# Editing a minibinder against a Zixibacteria protein

The target is a cytoplasmic protein from the candidate division Zixibacteria.

Target sequence: MVVGICTIELHLPESSSLKSKRQILKRIKDRIRNRFNVSLAEVENNDLWQRTTLGVAAVANQGKFVNQVLSQVIEHLHKESGVVVLDYSMELW

Starting binder, the first template: SREAVVDGLNRALAAQVARTSDDELRRMLSGMSEAARGYLLSLLRVALGEADDAEASRRFKVWKESRRRAAQ

The two are predicted to dock like this:
């Protein structure tokens, strides 16, 4: 069994308040949870209107499957309107 | 323990963990620092509705700090 951790830095250029940021992130988080078997939370930059850091965890029997699902989450985020992926890192633990 | 890992996952992930041997689970958990395990468990608890993102954020910061100290 392998655990993967992905840390993702996002820019939300259309967000105009913390309230609008929460609405945008709720939509994004719900879509990821519905499509992928991952756990995720906002882990840093919670006070910024247009920035956030997502922490994502995935578990699988092989590292290749962990890499696949985390890569799919990144590819999904690249396709989300109103979200720009600034940086990300992936680790196998 | 295996039960802690299974309890910390949503139902879609639980089947994969349940097919993992007890020895493999122990190896995975024993290879993690306390900070890394705390962060992982916080993310799993958020997925289960047992914790909020603020708890995950606190554990994330502890984990980042532990890595920074190890890199010095």
């Amino acid at each position: 069994m392998v655990v993967g951790i992905c840390t993702i830095e996002l820019h939300l250029p259309e967000s105009s308040s913390l309230k609008s940021k929460r609405q945008i992130l709720k939509r994004i988080k719900d879509r990821i949870r519905n499509r992928f078997n991952v756990s995720l939370a906002e882990v840093e930059n919670n006070d910024l209107w247009q920035r956030t850091t997502l922490g994502v965890a995935a578990v699988a029997n092989q590292g290749k499957f962990v890499n696949q699902v985390l890569s799919q989450v990144i590819e999904h985020l690249h396709k989300e309107s109103g979200v720009v992926v600034l940086d990300y890192s992936m680790e196998l633990w | 323990s295996r039960e802690a890992v299974v309890d910390g996952l949503n139902r879609a992930l639980a089947a994969q963990v349940a097919r993992t041997s007890d020895d493999e689970l122990r190896r995975m958990l024993s290879g993690m620092s306390e900070a890394a395990r705390g962060y992982l468990l916080s993310l799993l608890r958020v997925a289960l509705g047992e914790a909020d993102d603020a708890e995950a954020s606190r554990r994330f910061k502890v984990w980042k700090e532990s890595r920074r100290r190890a890199a010095q």

All structures and binding changes here are computational predictions, with no laboratory measurement behind them.

## Trial 1: S57T and F60I

Both edits lie in binder helix 4. Ser57 hydrogen-bonds to the backbone of target Val43, and Phe60 rests against target Thr7, Val43 and Glu44.

The model estimates that the pair greatly diminishes binding, so the template stays. The variant cannot be placed reliably. Both new side chains branch close to the backbone, which may suit the helix poorly, and isoleucine lacks the ring's broad face.

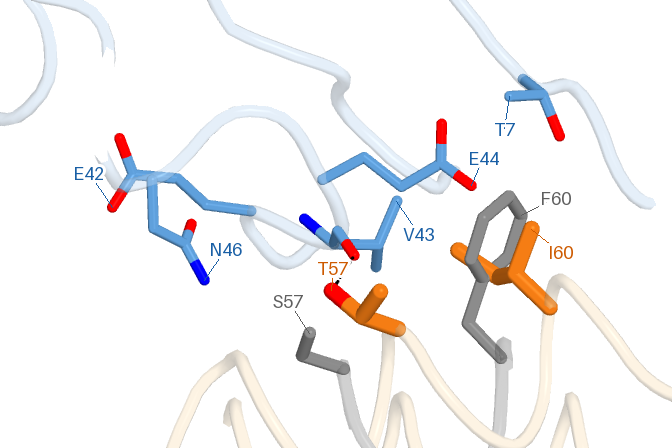
S57T and F60I near target Thr7, Val43 and Glu44, with old side chains gray, new ones orange and target residues blue. Each close-up shows one of several predicted models, with close polar atoms joined by dashes; the text counts only contacts that most of the models share.

## Trial 2: V5A, L13I and L25I

Binder Val5, in helix 1, has no lasting target contact. Loop residue Leu13 touches target Asn37, and Leu25 in helix 2 touches target Met1.

The computed outcome is roughly flat for binding, and the template stays. None of the new residues holds a contact, suggesting that the two leucine contacts contribute little.

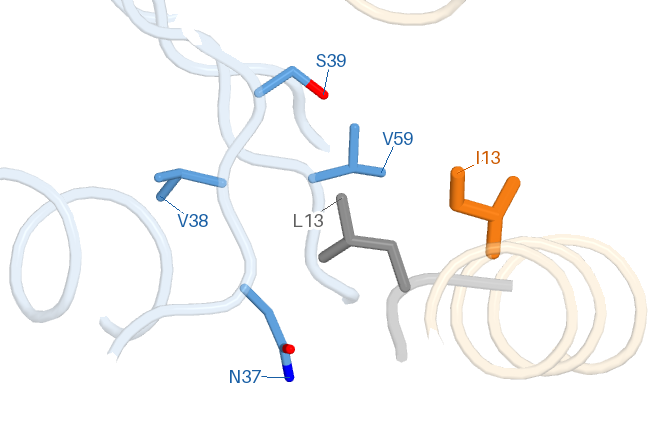
L13I near target Asn37, Val38, Ser39 and Val59.

## Trial 3: A56V and K64W

In binder helix 4, Ala56 grazes target Ala41 and Val43, while Lys64 forms a salt bridge with target Glu44.

The predicted interaction loses much of its strength, and the template stays. Val56 meets target Ala41, but Trp64 finds no partner, and binder Glu24 stops packing against target Met1. Crowding at 56, added bulk at 64 or the missing salt bridge could contribute.

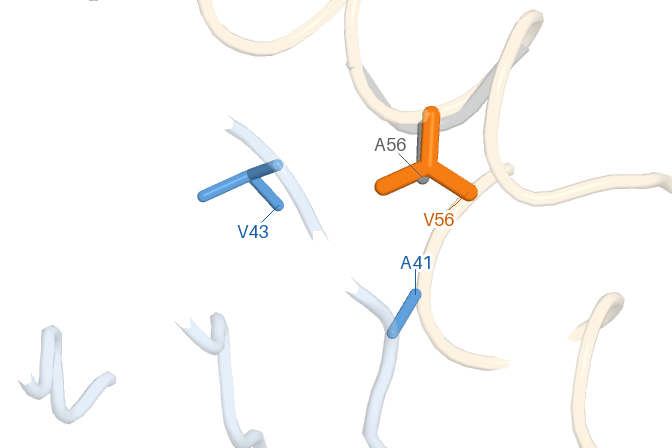
A56V beside target Ala41 and Val43.

## Trial 4: L13H and S66D

Binder Leu13 reaches from its loop to target Asn37. Ser66, in helix 4, has no regular partner on the target.

One would expect this variant to bind more tightly, and it becomes the template. His13 touches target Asn37, Val38 and Val59 and hydrogen-bonds to Ser39, while Asp66 makes no steady contact. Histidine is the likelier contributor, since its polar ring can both pack and hydrogen-bond, though neither edit is tested alone.

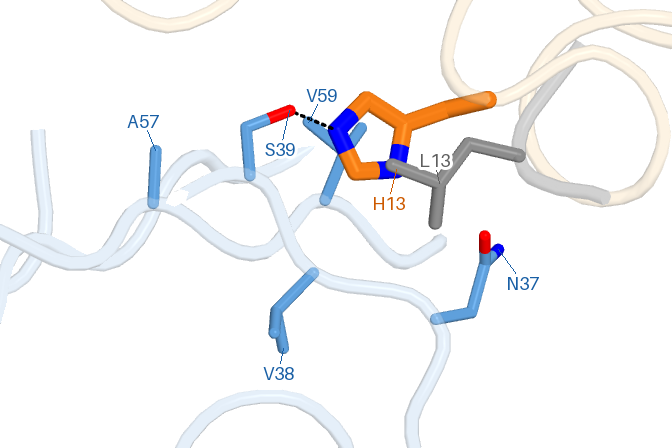
L13H among target Asn37, Val38, Ser39 and Val59.

## Trial 5: A36P and S57H

Binder Ala36, in helix 3, lies against target Trp93. Ser57 touches target Val43 and hydrogen-bonds to its backbone.

The pair is predicted to leave the interaction about as strong as before, so the template stays. Pro36 and His57 preserve those contacts, while binder Leu43 gains target Ala57 and binder Met32 loses target Val3. Position 57 apparently has room for a larger polar side chain.

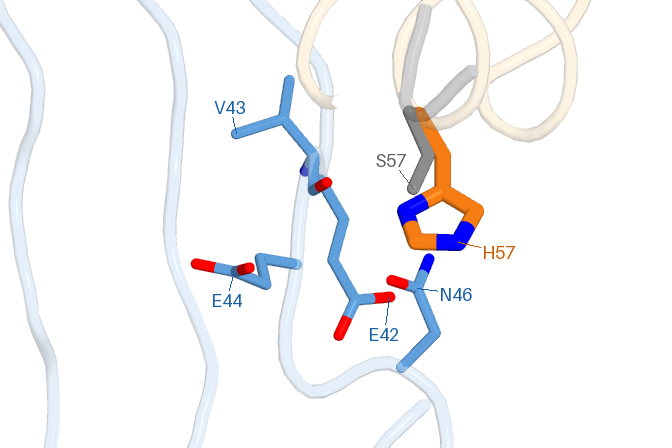
S57H beside target Glu42, Val43 and Glu44.

## Trial 6: L43N, W63I and K64N

Binder Leu43, in helix 3, covers target Gly55. In helix 4, Trp63 lies against target Glu91 and Trp93, and Lys64 pairs with target Glu44.

As modeled, these edits appear to impair binding severely, and the template stays. No dependable pose emerges. Glycine leaves an opening on the target's sheet that leucine probably fills better than polar asparagine, but an aromatic ring and a charge disappear too, so the cause is unresolved.

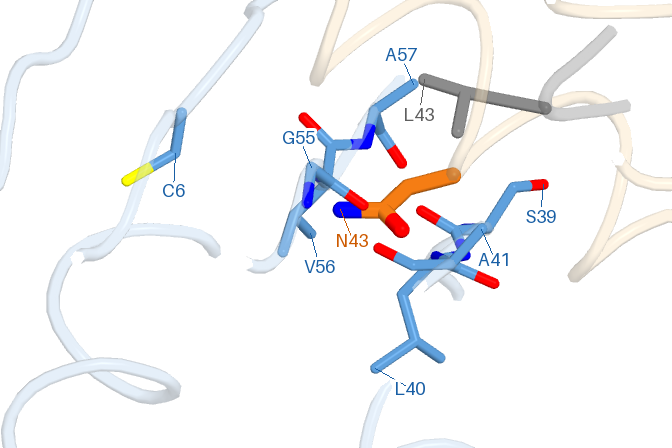
L43N near target Ala41, Gly55 and Ala57, overlaid on the template's pose.

## Trial 7: F60D and K64N

Binder Phe60 spans target Thr7, Val43 and Glu44. One helical turn along, Lys64 makes its salt bridge to the same glutamate.

The model estimates a large drop in binding, and the template stays. The variant's position on the target is uncertain. Aspartate would remove the ring's packing and bring negative charge toward target Glu44 just as the nearby positive charge goes.

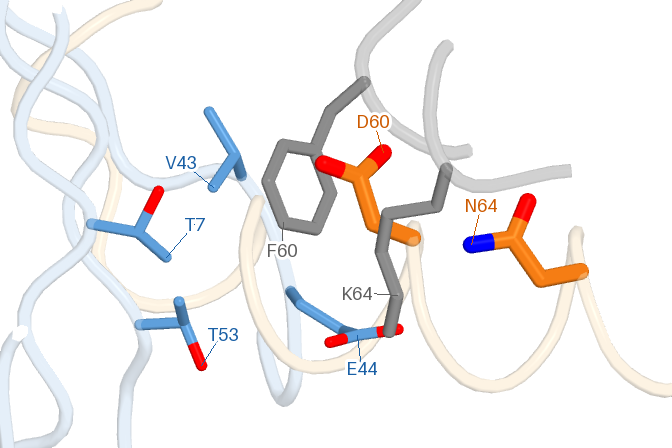
F60D and K64N near target Thr7, Val43 and Glu44, overlaid on the template's pose.

## Trial 8: S30A, W63Y and R67E

Binder Ser30, in helix 2, has no stable target contact. Trp63 touches target Glu91 and Trp93, and Arg67 in helix 4 forms a salt bridge with that glutamate.

The computed outcome is positive for binding, and all three edits enter the template. Tyr63 keeps target Trp93 and hydrogen-bonds to Glu91, plausibly a better match for a patch that is both aromatic and acidic. Ala30 makes no contact, and binder Gln16 picks up target Asn37.

Notice that Glu67 puts like charge near target Glu91, and binder Lys64 loses its salt bridge. Neither original bridge seems essential, although Glu67 may merely be tolerated.

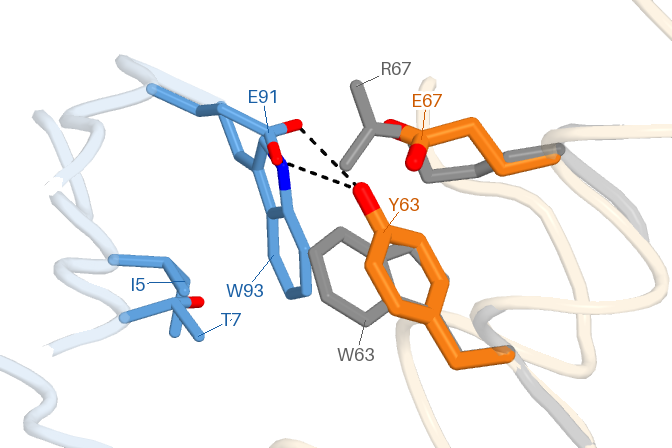
W63Y and R67E beside target Glu91 and Trp93.

## Trial 9: Y39S and S57P

Binder Tyr39 in helix 3 and Ser57 in helix 4 both touch target Val43, with the serine also hydrogen-bonding to its backbone.

The modeled interaction is far weaker, so the template stays. The binder has no convincing placement. Serine at 39 would leave the target's valine less covered, while proline at 57 has no hydrogen-bond donor and could kink the helix.

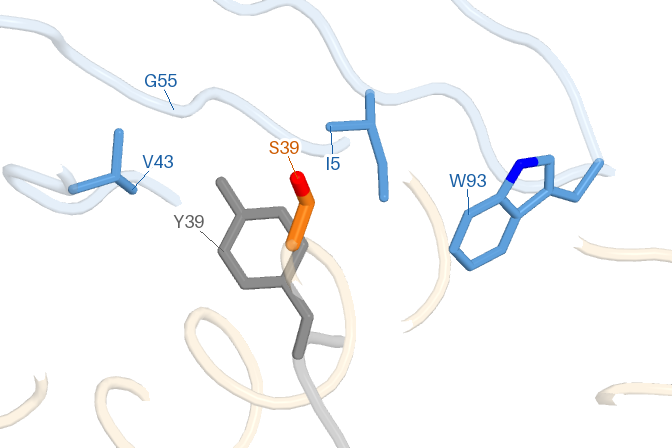
Y39S near target Ile5, Val43 and Trp93.

## Trial 10: A47L and D53E

Binder Ala47, in helix 3, sits against target Ser39. Asp53, in helix 4, forms a salt bridge with target Lys29, touches Ala41 and Glu42, and hydrogen-bonds to the Glu42 backbone despite their like charges.

One would expect this variant to bind much more weakly, and the template stays. Both replacements keep their contacts, though binder Val46 loses target Ala41. Longer side chains may push the surfaces apart, but the contacts hardly explain so large a drop.

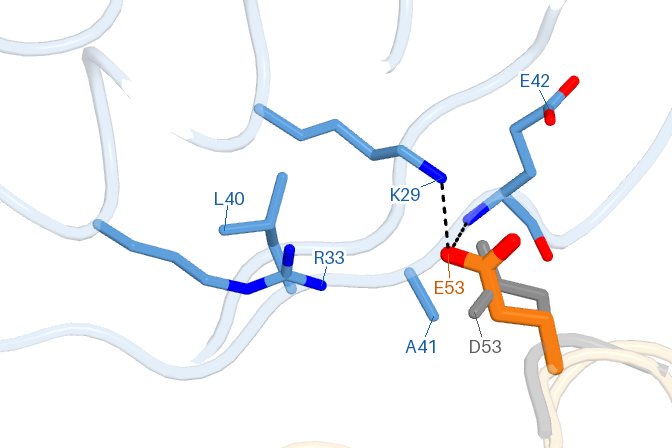
D53E near target Lys29, Ala41 and Glu42.

## Trial 11: F60L and Y63D

These edits replace two rings in binder helix 4. Phe60 covers target Thr7, Val43 and Glu44, while Tyr63 touches target Trp93 and hydrogen-bonds to Glu91.

The pair is predicted to weaken the interaction sharply, and the template stays. The model settles on no trustworthy pose. Leucine probably covers less of the sheet, and aspartate would face target Glu91 with a repelling charge.

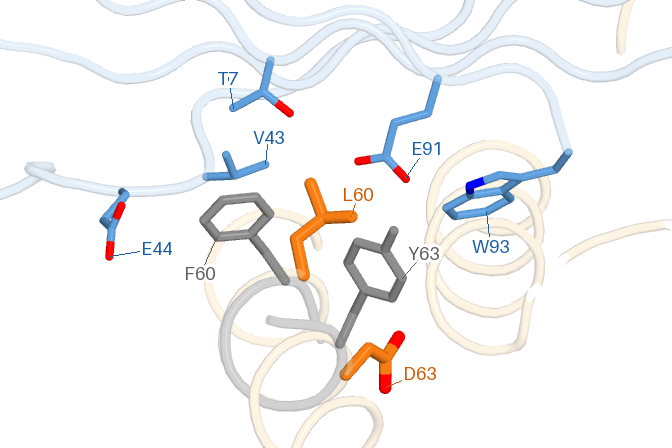
F60L and Y63D near target Thr7, Val43, Glu91 and Trp93, overlaid on the template's pose.

## Trial 12: L25F and M28E

In binder helix 2, Leu25 touches target Met1, and Met28 lies along target Met1, Val2 and Val3.

As modeled, the edits appear to impair binding, so the template stays. Phe25 holds no contact, and Glu28 only brushes target Met1. The binder shifts, bringing its Leu29 onto target Val3 and Trp93 but breaking the hydrogen bond from its His13 to target Ser39. Glutamate is probably a poor match for the nonpolar stretch that methionine covers.

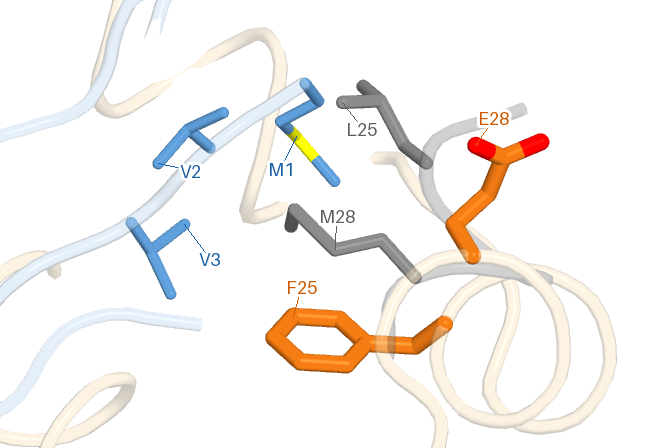
M28E and L25F beside target Met1, Val2 and Val3.

## Trial 13: Q16D and L44Q

Binder Gln16, in a loop, touches target Asn37 and Val59. Leu44, in helix 3, just reaches target Ser39.

The model estimates greatly diminished binding, and the template stays. Gln44 still skims target Ser39, but Asp16 now hydrogen-bonds to target Asn61 and Gln62 and touches Phe65. Binder Leu9 meets target Gln68, Val69 and Gln72, while binder His13 loses its partners. This part of the binder seems to have moved, and its new contacts apparently fail to compensate.

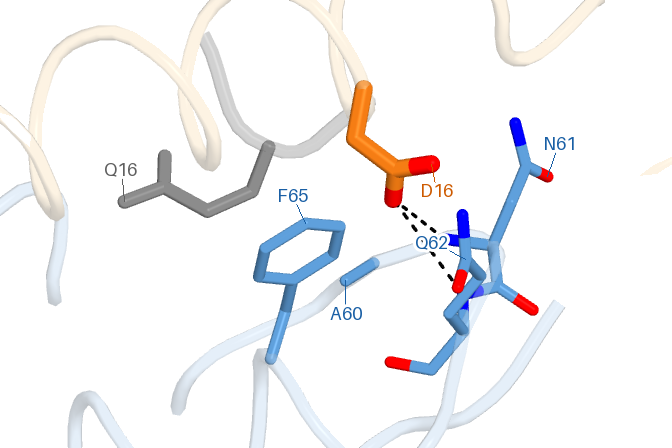
Q16D near target Asn61, Gln62 and Phe65, with the template overlaid on the variant's pose.

## Trial 14: A36R and L43K

In binder helix 3, Ala36 touches target Trp93 and Leu43 covers target Gly55.

The computed outcome is strongly negative for binding, and the template stays. No credible pose is found. Lysine at 43 would likely bury a charge against a nonpolar surface, echoing the polar replacement in trial 6, although Arg36 cannot be excluded as a cause.

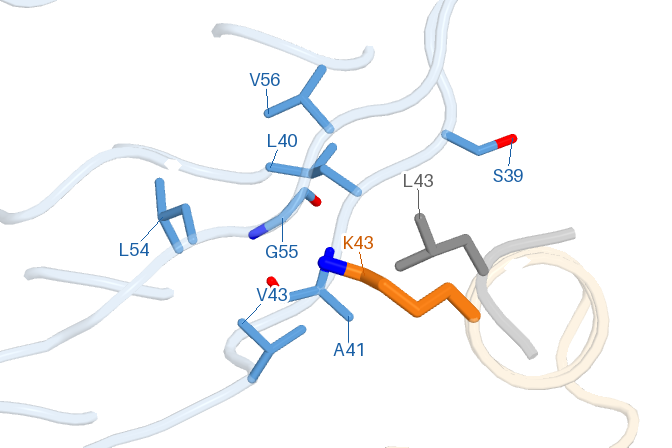
L43K near target Ala41, Val43 and Gly55, overlaid on the template's pose.

## Trial 15: H13A and F60Y

Binder His13 touches target Val38 and Val59 and hydrogen-bonds to Ser39. Phe60 lies over target Thr7, Val43 and Glu44.

The predicted interaction loses strength, so the template stays. Tyr60 keeps the ring's contacts, whereas Ala13 has only a faint contact with target Val59. Losing histidine is the more obvious explanation, but tyrosine's hydroxyl could also carry a cost.

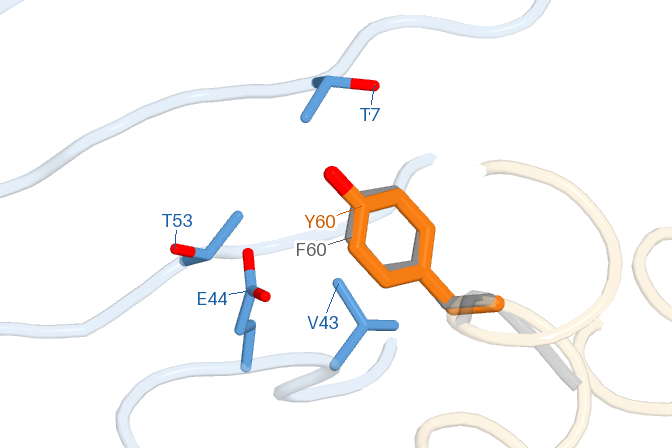
F60Y against target Thr7, Val43 and Glu44.

## Trial 16: N10R and A36K

Binder Asn10, in helix 1, has no consistent target contact. Ala36, in helix 3, touches target Trp93.

One would expect this variant to bind more tightly, and it becomes the template. Lys36 keeps the contact with target Trp93, and binder Tyr39 now reaches that ring too. Lysine's long chain may lie favorably along the aromatic face. Arg10 has no steady partner, though an indirect contribution remains possible.

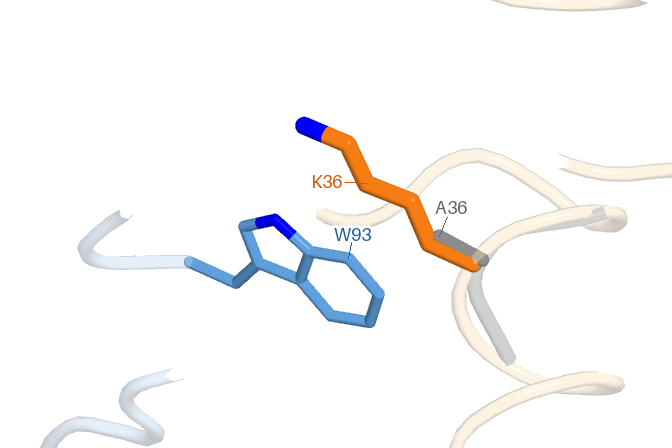
A36K beside target Trp93.

## What the target wants from a binder

The trial 16 design is the best overall, carrying N10R, L13H, S30A, A36K, W63Y, S66D and R67E. Its modeled interface is confident, and its predicted binding is far better than the starting binder's.

Final sequence: SREAVVDGLRRAHAAQVARTSDDELRRMLAGMSEAKRGYLLSLLRVALGEADDAEASRRFKVYKEDERRAAQ

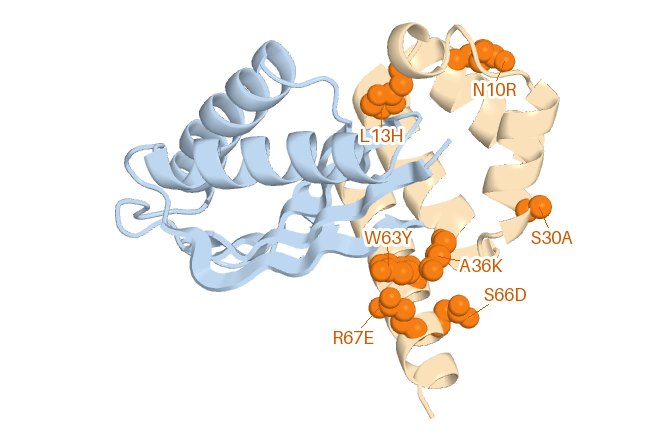
The final complex, with the target pale blue, the binder pale orange and side chains that differ from the start as orange spheres.

Because edits come in groups, preferences at single positions are inferences. The predictions favor nonpolar coverage of the target's sheet: binder Met28 along target Met1 to Val3, binder Leu43 over target Ala41 and Gly55, and binder Phe60 across target Thr7, Val43 and Glu44. Around target Trp93, they favor the binder's aromatic Tyr39 and Tyr63, along with Lys36 and Met32.

They also favor well-placed polar groups: binder His13 for target Ser39, Tyr63's hydroxyl for target Glu91, and serine or histidine at binder position 57 for the target's Val43 backbone. Binder Asp53 pairs with target Lys29, whereas the original salt bridges from binder positions 64 and 67 appear dispensable.

The predictions argue against polar or charged replacements at binder positions 28 and 43, and against losing the rings at 39, 60 or 63. They also suggest caution with proline at 57, aspartate at 16, and added bulk at 47, 53, 56 or 64.